The target is an archaeal universal stress protein.

Target sequence: MFERIMIATDGSKHSERAAAVGIELARLSGGSVTIVYVADTGRLSHLPEDMALASIRDLLIKEGENATAFIGEMAERSGVASTKMVVEGNPGEELVRVAEEVGVNAIVIGSCGRSGLEKFLLGSVAEKVVRTSTVPVITVPGEKVCD

Starting minibinder: MTREELEREWRRRARAMAAELERIFGIRFTRFTEDDGRLSLTAEAEDEDNPFSSITLHVRRPDADQ

The two are predicted to dock like this:
């Protein structure tokens, strides 16, 4: 049931906590993980295309490579097979698209518990994934609100 | 499949998935909420050494007809 797990990461400590949950889920299920970072190049459409876009894109891709590699090492230490992916686009849309393309059984993603008036807020990416995913989504809270 | 059959299958699958997670991780989903076509099940038992005791399972209603 939970043999093919997608782990979404944005390189934050919050996403590393979610990764630990996803890796353990795969380990206990005898499964594997697909680690996905989405470089949000959609937000770059408001910038001049010539220079800033290229430099920022390269930075986001590098961040994705570093983030997925770190989680890949976590999976390796736990004896869990992993595949790393860095894709470009809108994070919520791309995470769901990749989940369908790879054929994962579930998505594990960090939630962002916001302080204040909304008690069970999900971060915008997690909310879109939960709302649109055709597979189950497991959200993992951080130790602190949106840290 | 009718809308009623779709919703019954949706809830059945969500409960089956929750039961499997409970069996695998030794946790219990104790909070159930439904909002905007989404069923959410949260494990509440806080065990500082069990990272699964504070997770939420979300299962979206299949609404390809909408």
């Amino acid at each position: 049931m939970f043999e093919r797990i997608m782990i979404a990461t944005d390189g934050s400590k919050h996403s590393e906590r979610a990764a630990a949950v996803g890796i353990e889920l795969a380990r206990l299920s005898g499964g594997s993980v697909t680690i996905v970072y989405v470089a949000d190049t959609g937000r770059l459409s408001h910038l001049p295309e010539d220079m800033a876009l290229a430099s920022i894109r390269d930075l986001l891709i590098k961040e994705g490579e570093n983030a997925t590699a770190f989680i890949g090492e976590m999976a390796e230490r736990s004896g869990v097979a992993s595949t790393k992916m860095v894709v470009e686009g809108n994070p919520g849309e791309e995470l769901v698209r990749v989940a369908e393309e790879v054929g994962v059984n579930a998505i594990v993603i960090g939630s962002c518990g916001r302080s204040g008036l909304e008690k069970f807020l999900l971060g915008s990416v997690a909310e879109k994934v939960v709302r649109t995913s055709t597979v189950p989504v497991i959200t993992v809270p951080g130790e602190k609100v949106c840290d | 499949m009718t809308r009623e059959e779709l919703e019954r299958e949706w809830r059945r699958r969500a409960r089956a998935m929750a039961a499997e997670l409970e069996r695998i991780f030794g946790i219990r989903f104790t909070r159930f909420t439904e909002d905007d076509g989404r069923l959410s099940l949260t494990a509440e038992a806080e065990d500082e050494d069990n990272p699964f005791s504070s997770i939420t399972l979300h299962v979206r209603r299949p609404d390809a007809d909408q």

All structures and binding effects described here were predicted by computer, and none was measured.

## Trial 1: M17L and F52A

Together, the replacements M17L and F52A ranked better than the start and gave the new parent sequence. In the binder's first helix, Leu17 kept methionine's contacts with target Phe2 and Pro136 but lost Met1. The binder's loop residue Phe52 had lain against target Val21 and Glu24, whereas alanine only grazed Val21, which binder Phe25 now reached. Trimming the loop may have let the helix settle, though neither replacement was tested alone.

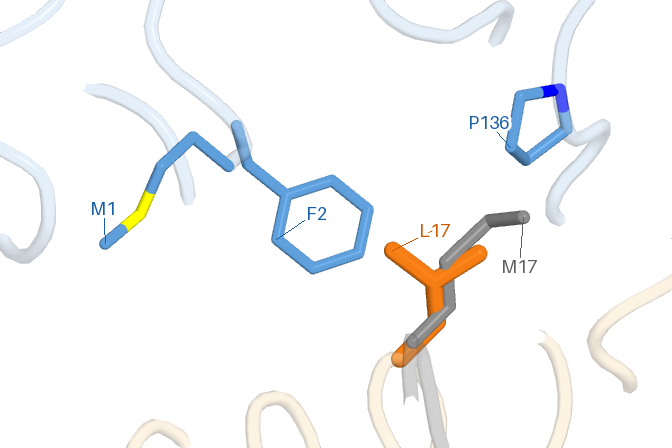
M17L beside target Met1, Phe2 and Pro136, with the old side chain gray, the new one orange and target residues blue. Dashes in these pictures mark polar contacts in a single prediction; the text follows the consensus of the predictions, so the two can differ.

## Trial 2: F25W

F25W was predicted to be severely damaging. Phe25, on the binder's helix, had rested against target Val21, Glu24 and Leu25, and tryptophan lost Glu24. The larger ring probably fitted this helical surface poorly.

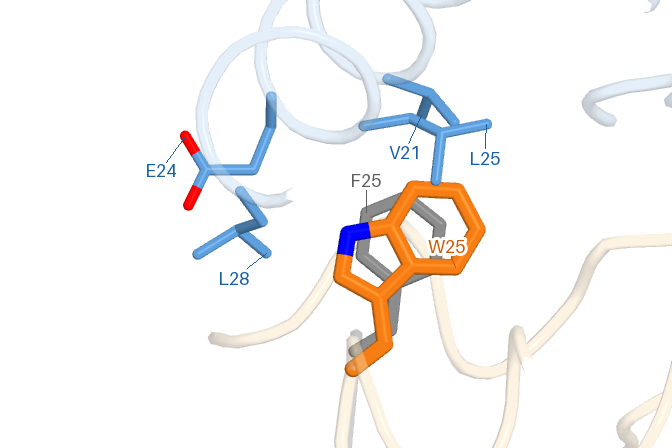
F25W with target Val21, Glu24, Leu25 and Leu28.

## Trial 3: R38I

Computed binding went up with R38I, which joined the parent sequence. On the binder's second strand, arginine had contacted only target Val130; isoleucine reached Arg131 too, and binder Arg60 gained a hydrogen bond to the backbone of target Ser133. A compact hydrophobic side chain plausibly suited the valine while removing a positive charge near target Arg131.

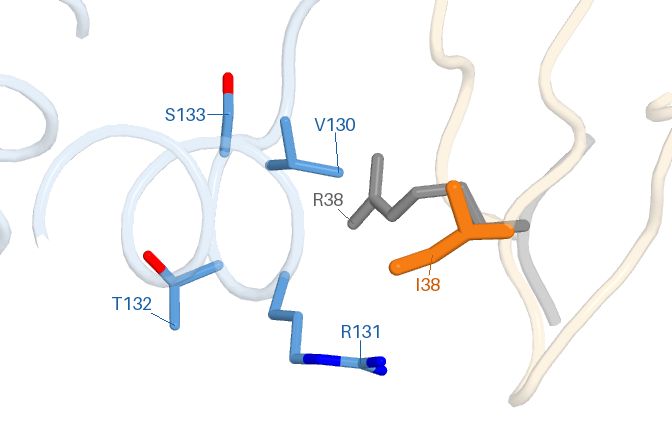
R38I with target Val130, Arg131, Thr132 and Ser133.

## Trial 4: F25S

F25S ranked far worse than the parent sequence. Where the binder's phenyl ring had covered target Val21, Glu24 and Leu25, serine merely brushed Leu25 and Leu28. Taken with the tryptophan result, this suggested a site that needed hydrophobic bulk of a particular size.

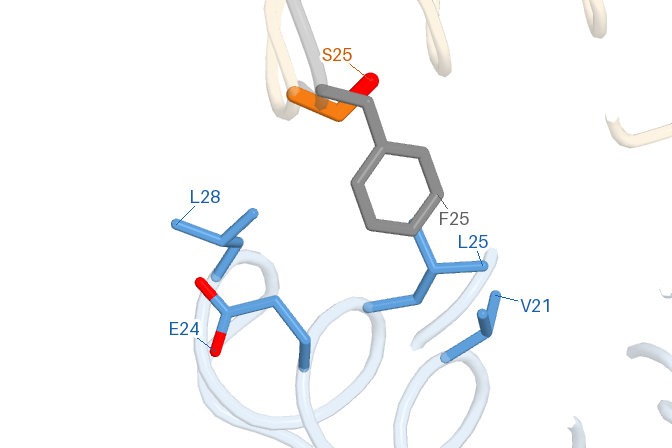
F25S near target Val21, Glu24, Leu25 and Leu28.

## Trial 5: L21Q

The replacement L21Q was predicted to destabilize the complex greatly. Binder Leu21 had reached from the helix to target Phe2, Leu25 and Ile138, and glutamine lost Leu25. Placing an amide among these nonpolar side chains likely carried a desolvation cost with no hydrogen bond to repay it.

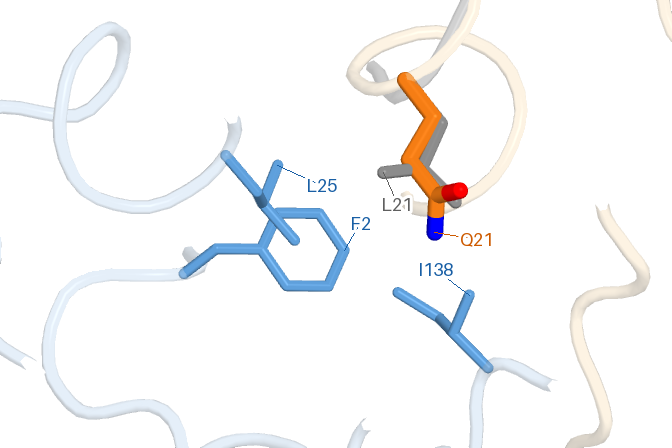
L21Q among target Phe2, Leu25 and Ile138.

## Trial 6: R31I and E44M

R31I with E44M was predicted to be tolerated, without a gain, so the parent sequence stood. On the binder's first strand, isoleucine met target Phe120 as arginine had. In a binder loop, Met44 exchanged glutamate's glancing contact with target Phe120 for packing against Lys119. Extra hydrophobicity beside this target loop seemed to offer little.

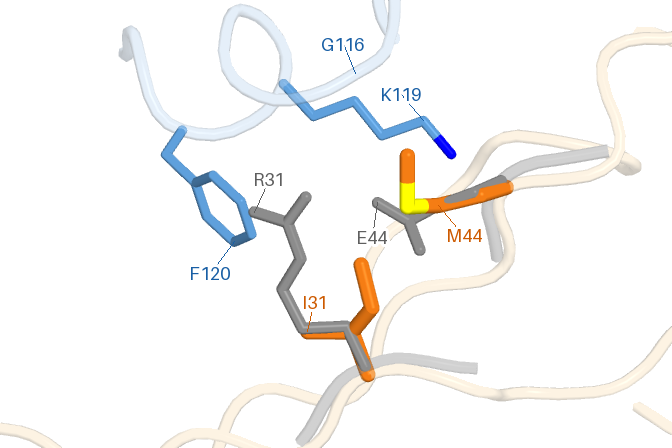
R31I and E44M with target Gly116, Lys119 and Phe120.

## Trial 7: L17I and D36E

Computed binding hardly moved with L17I and D36E, and neither was kept. Binder Ile17 retained target Phe2 and Pro136 but not Met1, which leucine touched in the current parent sequence. Lengthening the binder's loop residue Asp36 reduced its salt bridge with target Arg131 to a faint contact. That bridge appeared dispensable, unless a new contact between binder Ile24 and target Phe2 compensated.

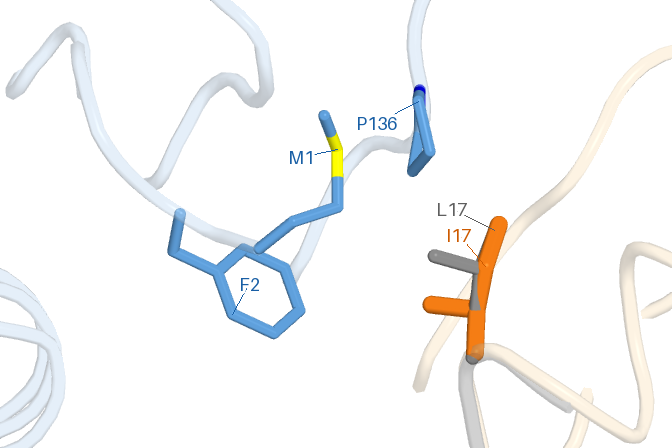
L17I beside target Met1, Phe2 and Pro136.

## Trial 8: A52L

A52L ranked worse. Leucine in this binder loop engaged target Val21 more fully than alanine had, and binder Phe25 and Ser54 picked up target Leu28 and Pro141, respectively. The added contacts did not explain the decline, although it agreed with a preference for a small residue here.

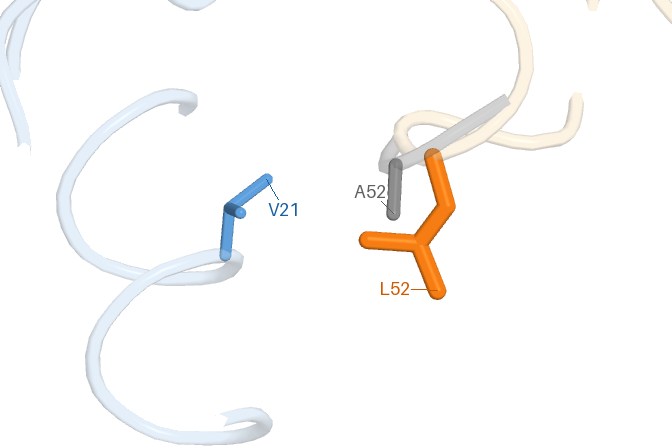
A52L next to target Val21.

## Trial 9: I55F

With I55F, computed binding went down sharply. The binder's loop residue Ile55 had sat against target Ile138, and phenylalanine added Val140. Elsewhere, binder Phe25 traded target Val21 for Leu28, and binder Arg31 lost target Phe120. The ring may have been too bulky to fit without shifting its neighbors.

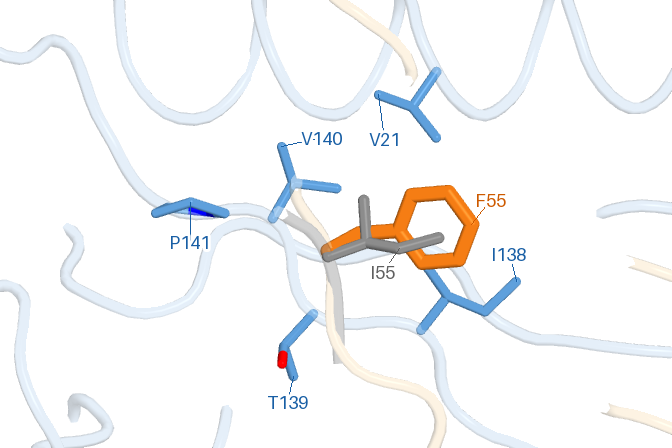
I55F with target Val21, Ile138, Thr139, Val140 and Pro141.

## Trial 10: S54V and H58S

The pair S54V and H58S ranked level with the parent sequence and was not adopted. On the binder's third strand, Ser58 kept the contact with target Val130 and the backbone hydrogen bond to Val137, but lost histidine's packing against Val137 and Thr139 and its hydrogen bond to Thr139. Binder Val54 firmed up a marginal loop contact with target Pro141. Either the histidine side chain mattered little, or the two effects cancelled.

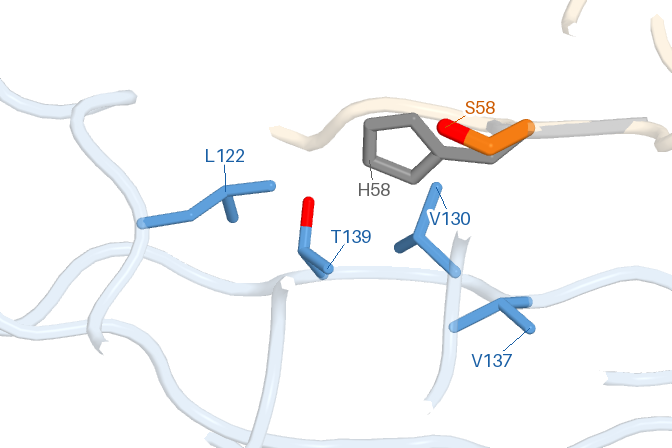
H58S with target Leu122, Val130, Val137 and Thr139.

## Trial 11: A52D

A52D was predicted to be damaging. Aspartate in the binder loop pressed against target Val21, which alanine had only skimmed. A carboxylate is a poor partner for valine, but since leucine also lost ground, size may have been the shared problem.

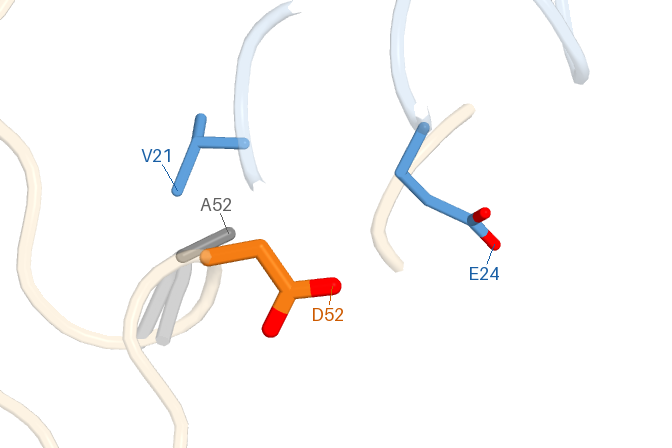
A52D near target Val21 and Glu24.

## Trial 12: I38K and I55W

Combining I38K and I55W was predicted to destabilize the complex severely. Binder Lys38 kept target Val130, lost Arg131 and restored a positive charge there. Binder Trp55 extended beyond target Ile138 to Val21. Both replacements resembled earlier unfavorable residues, a cation at 38 and an aromatic at 55, so the loss could not be assigned to either.

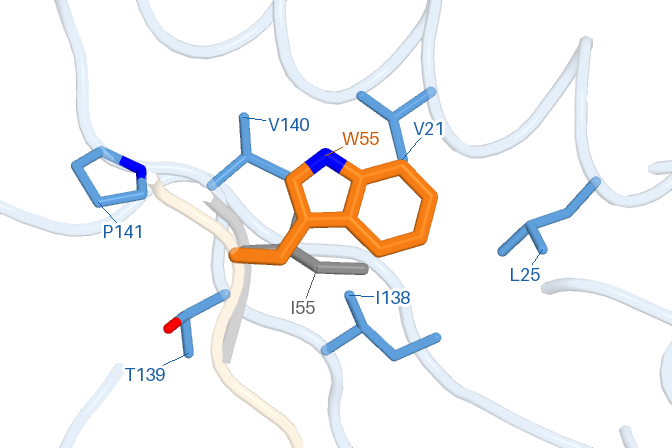
I55W with target Val21, Leu25, Ile138, Thr139, Val140 and Pro141.

## Trial 13: R60K

R60K left computed binding essentially unchanged, and arginine stayed. On the binder's third strand, lysine kept target Thr132 and added Arg131 while giving up the hydrogen bond to the Ser133 backbone. That bond seemed unnecessary when another long, basic side chain filled the position.

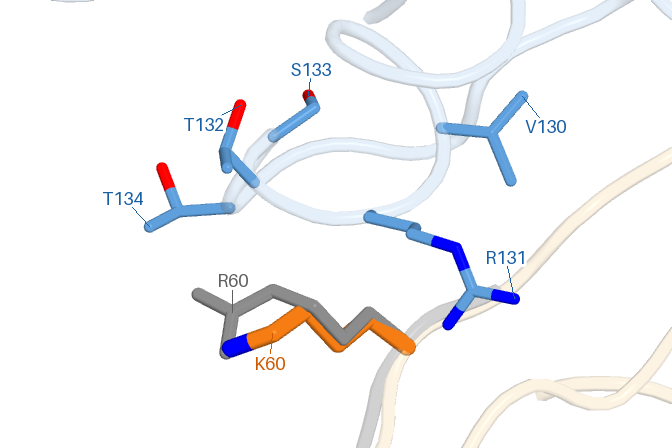
R60K beside target Val130 through Thr134.

## Trial 14: V59E

The V59E variant ranked worse. Valine on the binder's third strand had made no lasting contact with the target, whereas glutamate reached target Pro136. A charge against that nonpolar ring, or the loss of a good strand-forming residue, could have outweighed the new contact.

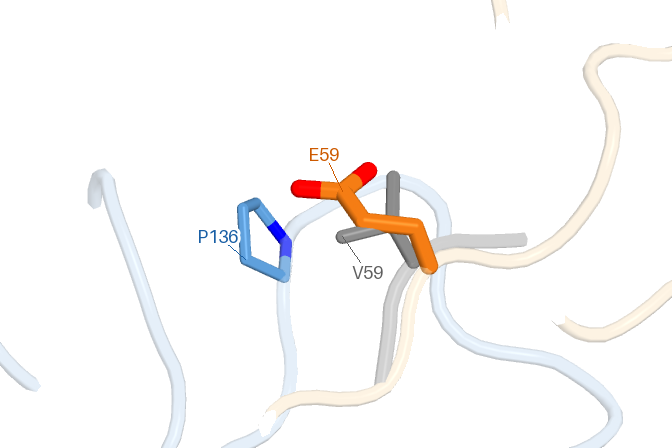
V59E next to target Pro136.

## Trial 15: E46D and P51I

Computed binding went down with E46D and P51I, both in binder loops. Asp46 lost glutamate's tenuous contact with target Lys119. Where proline had touched lightly, Ile51 met target Ala20, Val21 and Glu24 and formed a backbone hydrogen bond to Arg17, but binder Ile55 came away from target Ile138. Removing proline may have reshaped the loop, although its effect was not isolated.

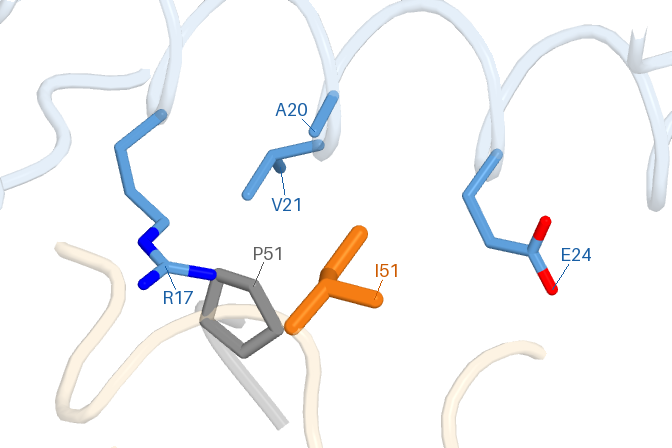
P51I with target Arg17, Ala20, Val21 and Glu24.

## Trial 16: I38R and S54P

I38R together with S54P ranked far worse. Returning binder position 38 to arginine removed its packing against target Arg131, undoing a replacement predicted to be advantageous. Binder Pro54 contacted target Phe120 and Pro141, more than serine had managed, but its rigid backbone may have added a penalty in the loop.

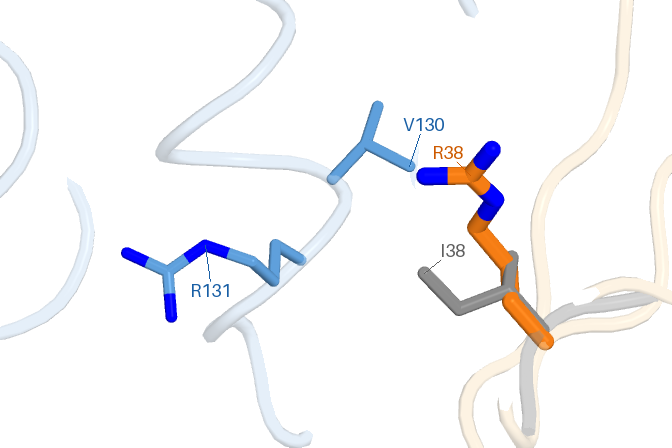
I38R beside target Val130 and Arg131.

## Trial 17: I38W and R60N

The replacements I38W and R60N were predicted to destabilize the complex. Binder Trp38 retained target Val130 and Arg131. Binder Asn60 lost the packing against target Thr132 but hydrogen-bonded to the backbones of Val130, Arg131 and Ser133, while binder Arg31 lost target Phe120. Excess bulk at 38 or shorter reach at 60 could have been responsible.

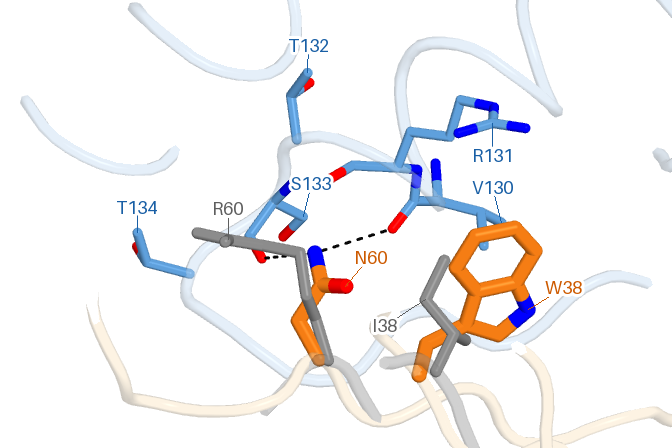
R60N and I38W with target Val130 through Thr134.

## Trial 18: I24F

I24F was predicted to be tolerated, ranking about even with the parent sequence, and was not retained. On the binder's helix, phenylalanine kept isoleucine's contacts with target Leu25 and Leu28 and added Ser29. There was apparently room for a ring here, with no net benefit.

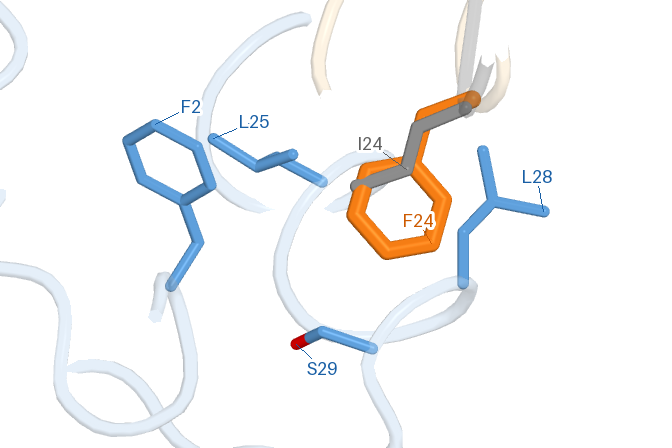
I24F with target Phe2, Leu25, Leu28 and Ser29.

## The final design

The best design came from trial 3, carried M17L, R38I and F52A, and ranked far better than the start.

Final sequence: MTREELEREWRRRARALAAELERIFGIRFTRFTEDDGILSLTAEAEDEDNPASSITLHVRRPDADQ

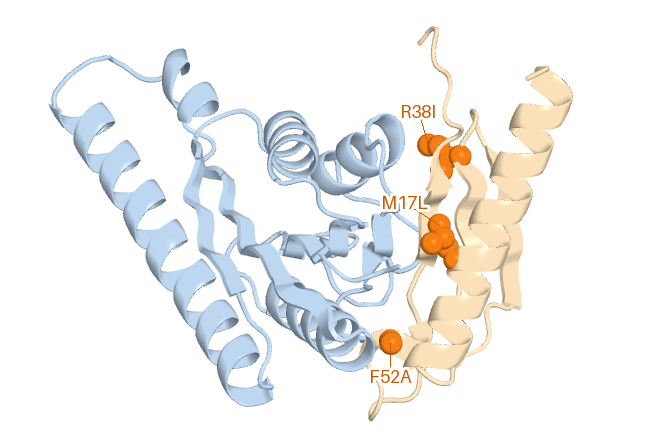
The final complex, with the target pale blue, the binder pale orange and side chains that differ from the start as orange spheres.

## What this target wants from a binder

The predictions favored a hydrophobic helix face with closely fitted side chains: binder Leu21 against target Phe2, Leu25 and Ile138, and binder Phe25 against target Val21, Glu24 and Leu25. The flanking binder positions 17 and 24 accepted other hydrophobic residues. Binder Thr56 and His58 paired through their backbones with target Thr139 and Val137. Isoleucine was preferred at binder position 55, over target Ile138, and at 38, beside target Val130 and Arg131. Alanine did best at binder position 52, and either arginine or lysine served at 60.

On the binder, the predictions argued against polar residues at 21 or 25, tryptophan at 25, aromatics at 55, positive charge at 38, larger side chains at 52 and glutamate at 59. Added contacts often came with a worse ranking, so matching the size and polarity of each site appeared to matter more than touching more of the target.